# Fitting a nanobody to a CFEM domain protein

A phenylalanine in a loop of the target lies against an arginine, a leucine and an alanine of the starting binder, a 113-residue nanobody. The target is an extracellular membrane CFEM domain-containing protein from Coniochaeta sp. 2T2.1. All structures and outcomes here are computed predictions, and none has been tested at the bench.

Target sequence: MKLTLLFASLLPLLLPTAAAWRMTFCTAADTCEGETCQTINGTATTEDCFQTPVKDAKSFFSELEGCTELATFSDTVCDHNSLNIAYDAITVDKFCMAGTEYVTNSFGFVC

Starting nanobody: DVQLQASGGGSVQAGGSLRLSCVASQNIFSTYDLGWYRQVPGSQRERVALIIKGQIGYAGSVEGRFTISRDNAKNSIYLQMNNLKPEDSAVYYCRAGKYDDYWGQGTQVTVSS

Folding the sequences together gives this model.
Amino acid sequence: MKLTLLFASLLPLLLPTAAAWRMTFCTAADTCEGETCQTINGTATTEDCFQTPVKDAKSFFSELEGCTELATFSDTVCDHNSLNIAYDAITVDKFCMAGTEYVTNSFGFVC
Amino acid sequence: DVQLQASGGGSVQAGGSLRLSCVASQNIFSTYDLGWYRQVPGSQRERVALIIKGQIGYAGSVEGRFTISRDNAKNSIYLQMNNLKPEDSAVYYCRAGKYDDYWGQGTQVTVSS
Repeated sequence: MKLTLLFASLLPLLLPTAAAWRMTFCTAADTCEGETCQTINGTATTEDCFQTPVKDAKSFFSELEGCTELATFSDTVCDHNSLNIAYDAITVDKFCMAGTEYVTNSFGFVC
Repeated sequence: DVQLQASGGGSVQAGGSLRLSCVASQNIFSTYDLGWYRQVPGSQRERVALIIKGQIGYAGSVEGRFTISRDNAKNSIYLQMNNLKPEDSAVYYCRAGKYDDYWGQGTQVTVSS
């Protein structure tokens, strides 16, 4: 009786709410699908920096859980001087973002 | 207290074109995320086209047919809608958002077969 009472009610306190993400990056400027695209996924905390799976990406499609911001950078190391745009995640998530003004080689999140 | 005024809706036959306009009461278009959204009764408002610091995005259902543009001198954004289809019928709303969220009152687009 004493040991069985609490196992079913264990809170998931020790599960970090790591923000899950999937990103598709494409070198084509006008689409987020097809042969120029590669997809990667992971989990993130704020301050993590990830490299895009294609060089000089011009479009992206995000699938985010729990992040409030997505930032893209022209370098491979998320240097603040290379920041393209800090996107509001709710605004751009699950929507093909294309453009010819920016190339992306690294990205990060605020989660 | 920014106000957005959307206009240019109407009725058109399938294959036709319309141009929507949205005028802001203040110069906010350089700093806010901009876009056109649409809604049919009983559904959620959906994204149609976005401008974010010069990056542009389109819903897959309108890509190649619709073009969003901006005229900063007129405090305006536009949606050129070509090759319209009955499923494009909706109320179209313009948005300027970031920390605050401003919406136009909507303009009805009706596409008949």

Numbering is sequential along each chain, without an antibody scheme. Most contacts come from the binder's CDR2, which covers target Ile85, Tyr87, Thr91 and the loop from Phe95 to Tyr102. The binder's framework adds Arg47, which rests on Phe95 and hydrogen-bonds to the target backbone.

## Y58L

As far as binding the target goes, Y58L is predicted to be beneficial. Binder Tyr58 only grazes target Phe95 and Cys96, whereas Leu58 forms a main-chain hydrogen bond with Cys96. Since that bond involves no side-chain atoms, the smaller residue may simply let the backbones approach. This mutant becomes the running best.

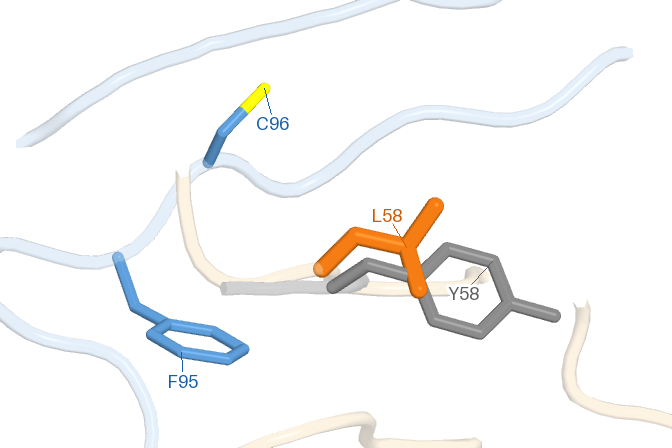
Y58L beside target Phe95 and Cys96, with the old side chain in gray, the new one in orange and target residues in blue. Only one of the repeated predictions is pictured each time, with dashes for its possible hydrogen bonds; a bond that most other predictions lack is treated as absent in the text.

## L50Q

Taken on its own, L50Q appears to strongly disfavor binding in the model. Binder Leu50 sits against target Thr91 and Phe95, and with glutamine the nanobody cannot be placed reliably. An amide probably gives up water here without finding hydrogen-bond partners in return. Leucine stays.

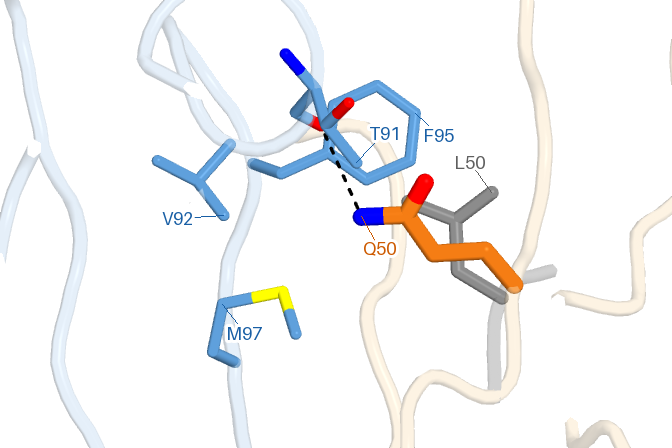
L50Q with target Thr91, Val92, Phe95 and Met97.

## G57D

Introducing G57D into the binder sharply lowers its predicted affinity. Binder Gly57 skims target Phe95, Cys96 and Met97. The mutant docks differently, with Asp57 against target Ile85 and Tyr87 and hydrogen-bonded to the latter. The shift suggests that the original arrangement has no room for a charged side chain here, and glycine is kept.

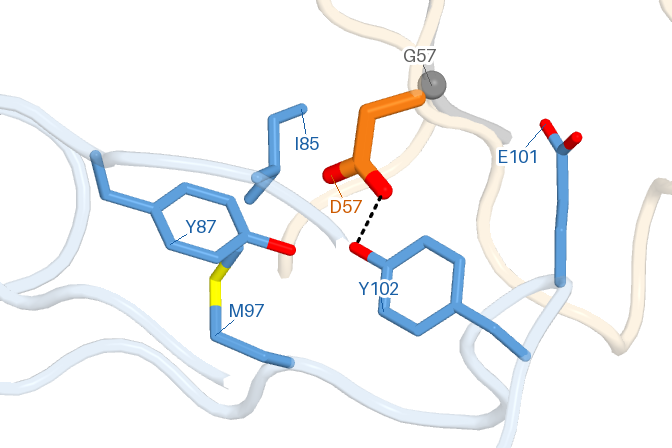
G57D with target Ile85, Tyr87 and Met97, the old binder superposed on the new pose.

## Q55W

The Q55W variant is expected to bind far less avidly than the running best. Binder Gln55 lies on target Met97 and Ala98 and hydrogen-bonds to the backbone of target Lys58 and Ala98. Tryptophan exchanges those bonds for one to Tyr87 and spreads onto Lys58, Phe60, Ile85, Gly99 and Tyr102. Touching more residues need not mean fitting better, and the rigid indole may crowd the site.

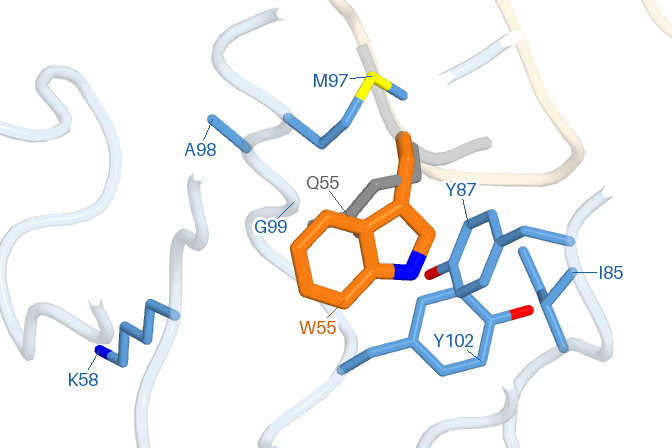
Q55W among target Lys58, Ile85, Tyr87, Met97, Ala98 and Tyr102.

## G54N

For binding the target, G54N is predicted to be neutral. Binder Gly54 hardly reaches target Glu101, while asparagine leans on Tyr102. Elsewhere, binder Arg47 gains a hydrogen bond to the backbone of target Lys94, and binder Lys53 loses its backbone bond to Tyr102. Gains and losses plausibly cancel, and the substitution is not carried forward.

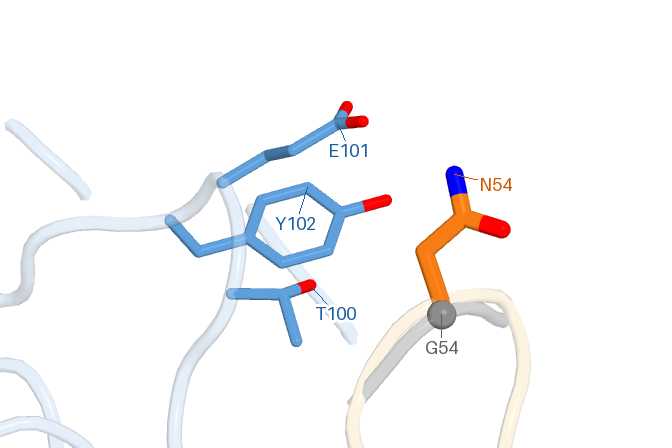
G54N near target Thr100, Glu101 and Tyr102.

## I56L and G57T

Taken together, I56L and G57T appear to weigh heavily against predicted binding. Binder Ile56 pairs its backbone with that of target Ala98, and Gly57 runs close along the same loop. The double mutant yields no dependable complex. A branched threonine could push the chains apart, but its effect cannot be separated from the leucine's.

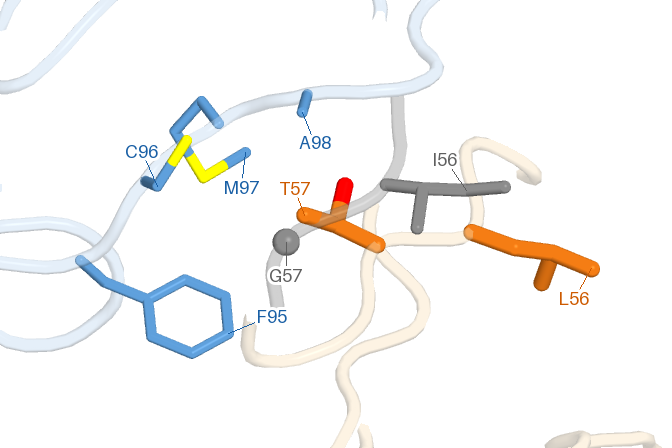
I56L and G57T along target Phe95, Cys96, Met97 and Ala98.

## I52Y

Introducing I52Y lowers the binder's computed affinity. Binder Ile52 bridges target Tyr87 and Met97. Tyrosine keeps Tyr87 but leaves Met97 for Thr91 and Val92, and hydrogen-bonds to the Asp88 backbone.

Its neighbours change partners too. Binder Gln55 loses its Met97 packing and Ala98 bond and meets Ile85 and Tyr87, while binder Lys53 trades its Tyr102 bond for one to the target's Ala86 backbone. The ring seems to draw CDR2 away from the target loop, and isoleucine stays.

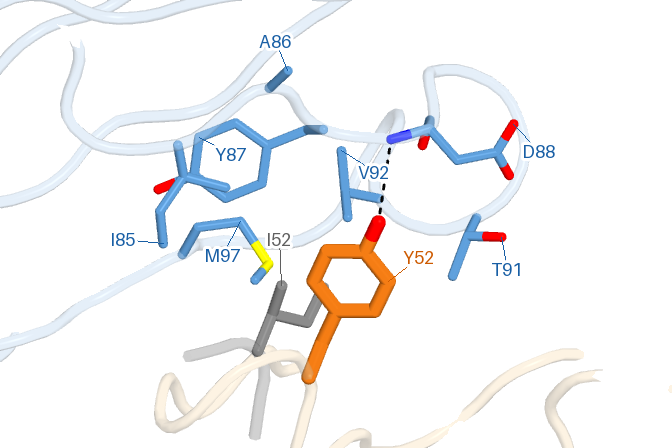
I52Y with target Tyr87, Asp88, Thr91, Val92 and Met97.

## L50Y

The L50Y variant is predicted to bind much less avidly than the running best. Where leucine fits against target Thr91 and Phe95, tyrosine gives no convincing docking arrangement. Aromatic rings often pair well, but this one is probably too large for the space beside Phe95.

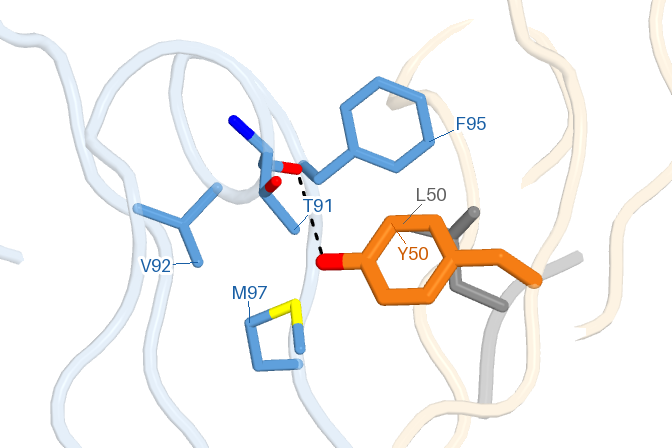
L50Y beside target Thr91, Val92, Phe95 and Met97.

## L50V

As far as modelled binding goes, L50V is highly detrimental. Valine keeps target Phe95 but touches Met97 instead of Thr91, and binder Ile52 makes the opposite exchange. Binder Arg47 gains a hydrogen bond to the backbone of target Ile90, while binder Lys53 and Gln55 lose theirs to Tyr102 and Ala98, respectively. Being hydrophobic seems insufficient without leucine's reach.

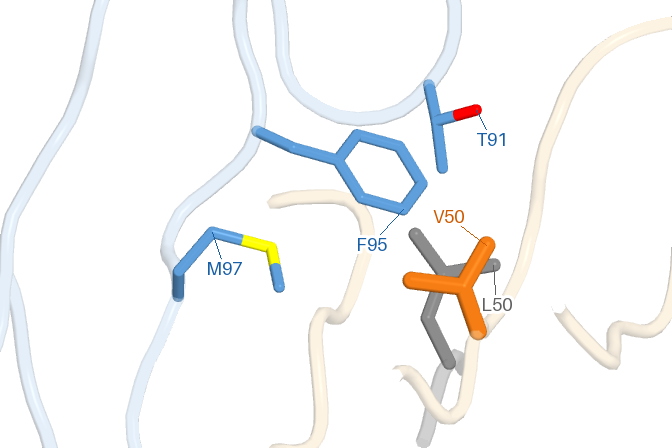
L50V with target Thr91, Phe95 and Met97.

## I52F

On its own, I52F is predicted to strongly disfavor binding. Isoleucine nestles against target Tyr87 and Met97, but the phenylalanine mutant has no trustworthy placement. Together with I52Y, this suggests that the ring itself fits poorly, since omitting the hydroxyl rescues nothing.

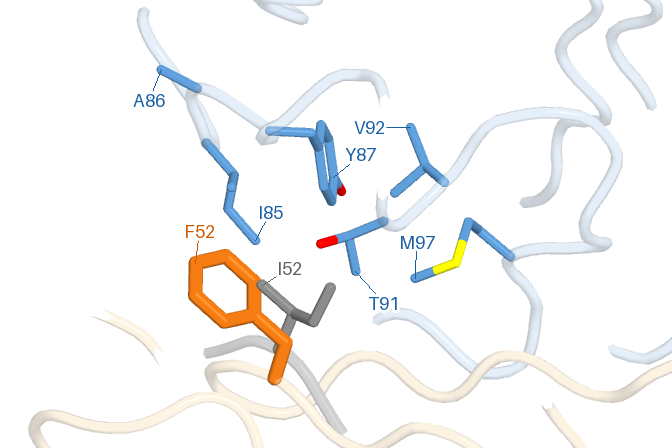
I52F among target Ile85, Tyr87, Thr91, Val92 and Met97.

## L50W

Introducing L50W greatly lowers the binder's expected affinity. No credible complex emerges when tryptophan replaces the leucine on target Thr91 and Phe95. As with tyrosine, the simplest reading is that a broad, rigid ring cannot occupy the same space.

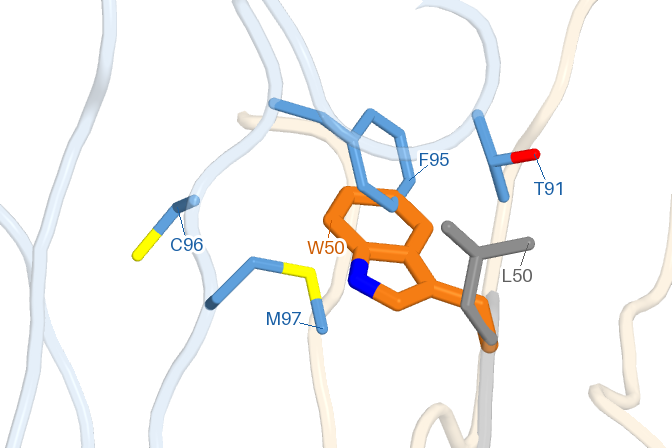
L50W superposed on the earlier design's pose, with target Thr91, Phe95, Cys96 and Met97.

## I56T and L58Y

The variant carrying I56T and L58Y is predicted to bind more avidly than the running best. Binder Thr56 keeps isoleucine's main-chain bond with target Ala98, while the restored Tyr58 gives up the Cys96 bond and only brushes Phe95 and Cys96. Binder Gln55 picks up target Tyr102 but loses its Met97 packing and Ala98 bond, and binder Lys53 loses its bond to Tyr102.

These contacts do not explain the gain. Still, this mutant differs from the start only by I56T and outperforms Y58L, itself an improvement, so threonine helps in the starting background. Perhaps it suits an extended backbone while exposing less hydrophobic surface. This becomes the running best.

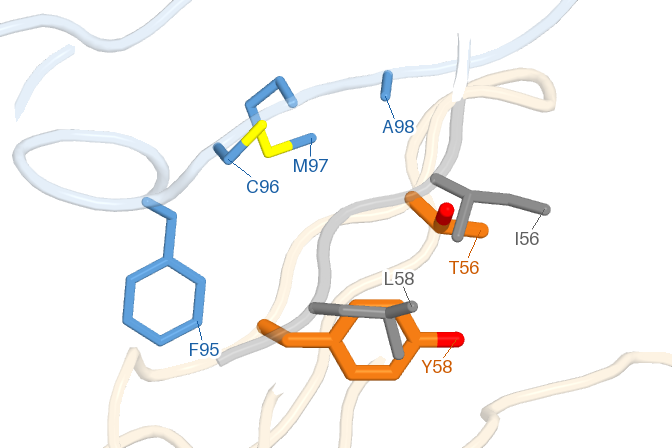
I56T and L58Y along target Phe95, Cys96, Met97 and Ala98.

## L50F

In terms of predicted binding, L50F is severely detrimental. With phenylalanine replacing the leucine against target Thr91 and Phe95, the nanobody finds no well-defined position. This ring has no polar group, which points to shape as the likely trouble with aromatics here.

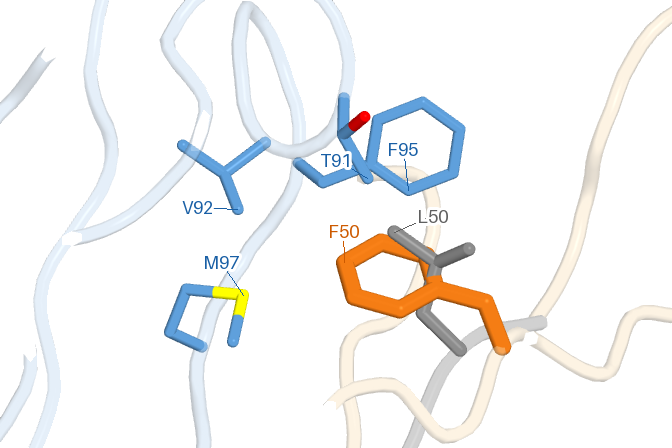
L50F beside target Thr91, Val92, Phe95 and Met97.

## Q55E

Taken alone, Q55E appears to disfavor computed binding by a wide margin. Glutamate retains glutamine's contacts with target Ala98 and Tyr102, adds Ile85 and hydrogen-bonds to Tyr87. Binder Tyr58 gains the main-chain bond with target Cys96, and binder Glu63 meets Cys96 while approaching target Glu33. Repulsion between those acids, plus the cost of partly burying the new carboxylate, could outweigh the added contacts.

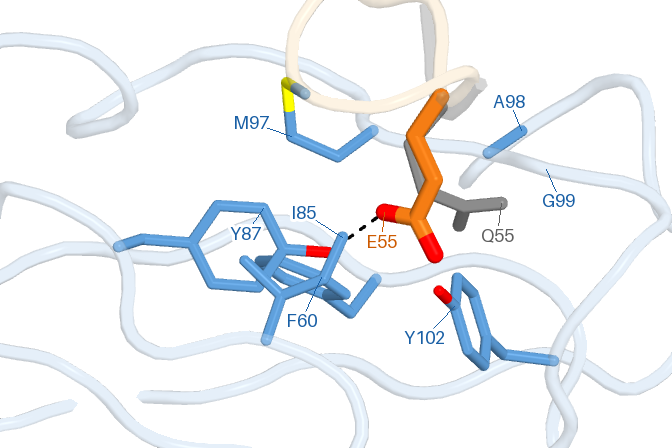
Q55E with target Ile85, Tyr87, Met97, Ala98 and Tyr102.

## K53E

Introducing K53E causes a large drop in predicted affinity. Both side chains rest on target Ile85, and the other change is a new hydrogen bond from binder Gln55 to target Tyr87, so the contacts explain little. Charge reversal may be unwelcome at a site with acidic residues such as target Glu101, although the lysine shows no salt bridge.

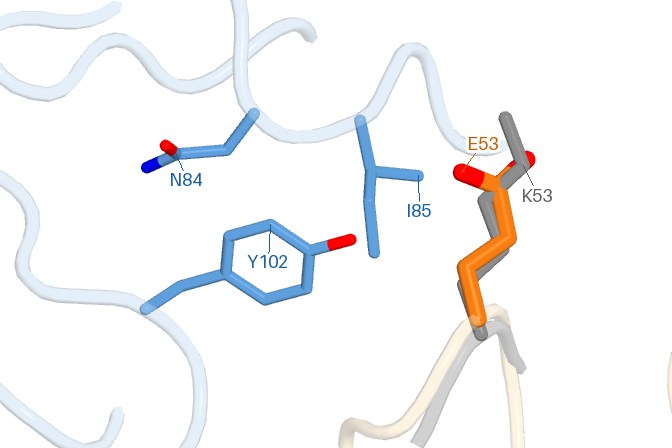
K53E near target Asn84, Ile85 and Tyr102.

## T56D and G57A

The variant with T56D and G57A is expected to bind far less avidly than the running best. Binder Thr56 pairs with the backbone of target Ala98 and Gly57 skirts Phe95 to Met97, but the mutant cannot be docked with any certainty. Aspartate may disfavor an extended backbone, or even a methyl at 57 may be too much. Either or both could be responsible.

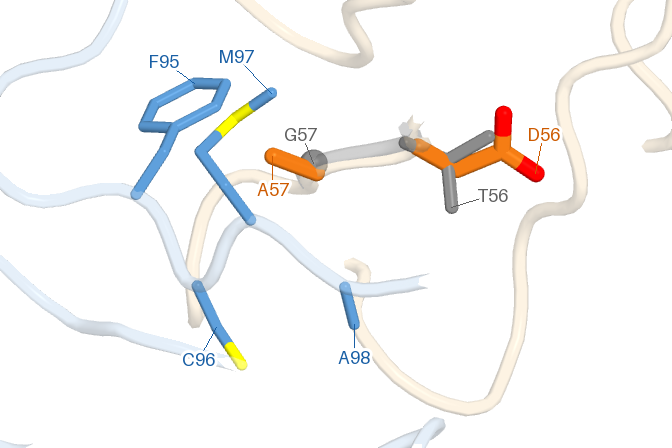
T56D and G57A superposed on the earlier design's pose, with target Phe95, Cys96, Met97 and Ala98.

## Q55M

As far as binding the target goes, Q55M is predicted to be beneficial. Methionine keeps glutamine's contacts with target Ala98 and Tyr102 and recovers the packing on Met97. A flexible, nonpolar side chain presumably follows this surface without tryptophan's bulk or glutamate's charge. The substitution is kept.

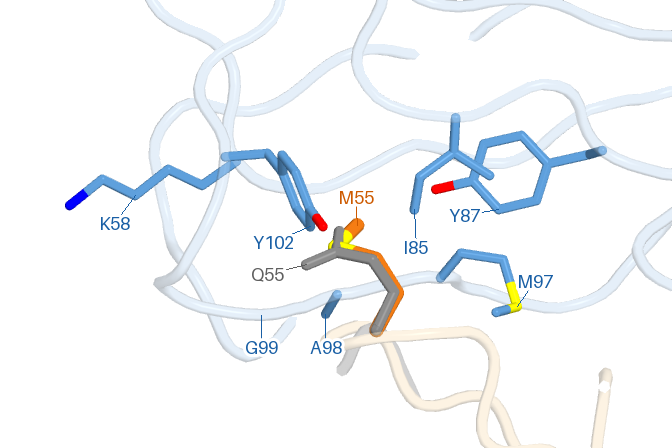
Q55M among target Tyr87, Met97, Ala98, Gly99 and Tyr102.

## The final design and what the target wants

The best design overall carries Q55M and I56T, with position 58 back to tyrosine. It is predicted to bind far better than the start, with a confidently modelled interface.

Final nanobody: DVQLQASGGGSVQAGGSLRLSCVASQNIFSTYDLGWYRQVPGSQRERVALIIKGMTGYAGSVEGRFTISRDNAKNSIYLQMNNLKPEDSAVYYCRAGKYDDYWGQGTQVTVSS

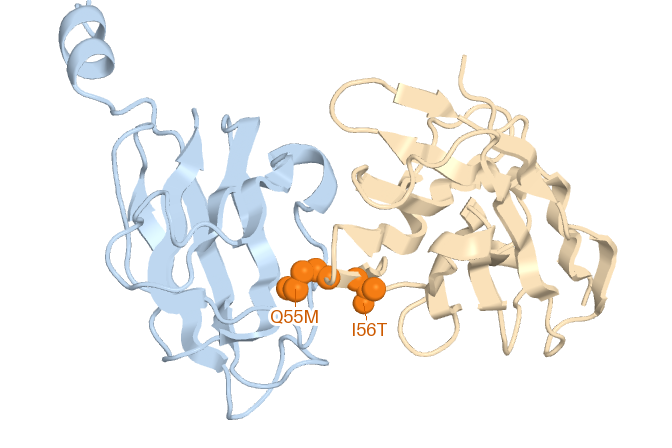
The final complex, with the target in pale blue, the binder in pale orange and the Q55M and I56T side chains as orange spheres.

The predictions favor closely fitted aliphatic side chains at the centre of the site. Binder Leu50 ends up against target Thr91, Val92 and Phe95, and the shorter, polar and aromatic replacements all fare far worse. Binder Ile52 spans Tyr87 and Met97 and is preferred to either ring tried. At 55, flexible, hydrophobic methionine does best against Met97, Ala98 and Tyr102.

They also favor a CDR2 backbone that runs close to the target loop, with binder Thr56 bonded to Ala98 and Gly54 to Glu101. Threonine is preferred to isoleucine at 56, and 54 tolerates asparagine. Glycine is the safest choice at 57, though only aspartate is tested there alone. Binder Arg47 hydrogen-bonds to the backbone of target Ile90, Thr91 and Asp93 and joins binder Ala59 on Phe95, but neither position is varied, so their preferences remain open.

The models argue against rings at 50, 52 and 55, and against acids at 53, 55 and 57, with lysine preferred at 53. Extra contacts alone are a poor guide: every mutant that gains a hydrogen bond to target Tyr87 is predicted to bind far more weakly.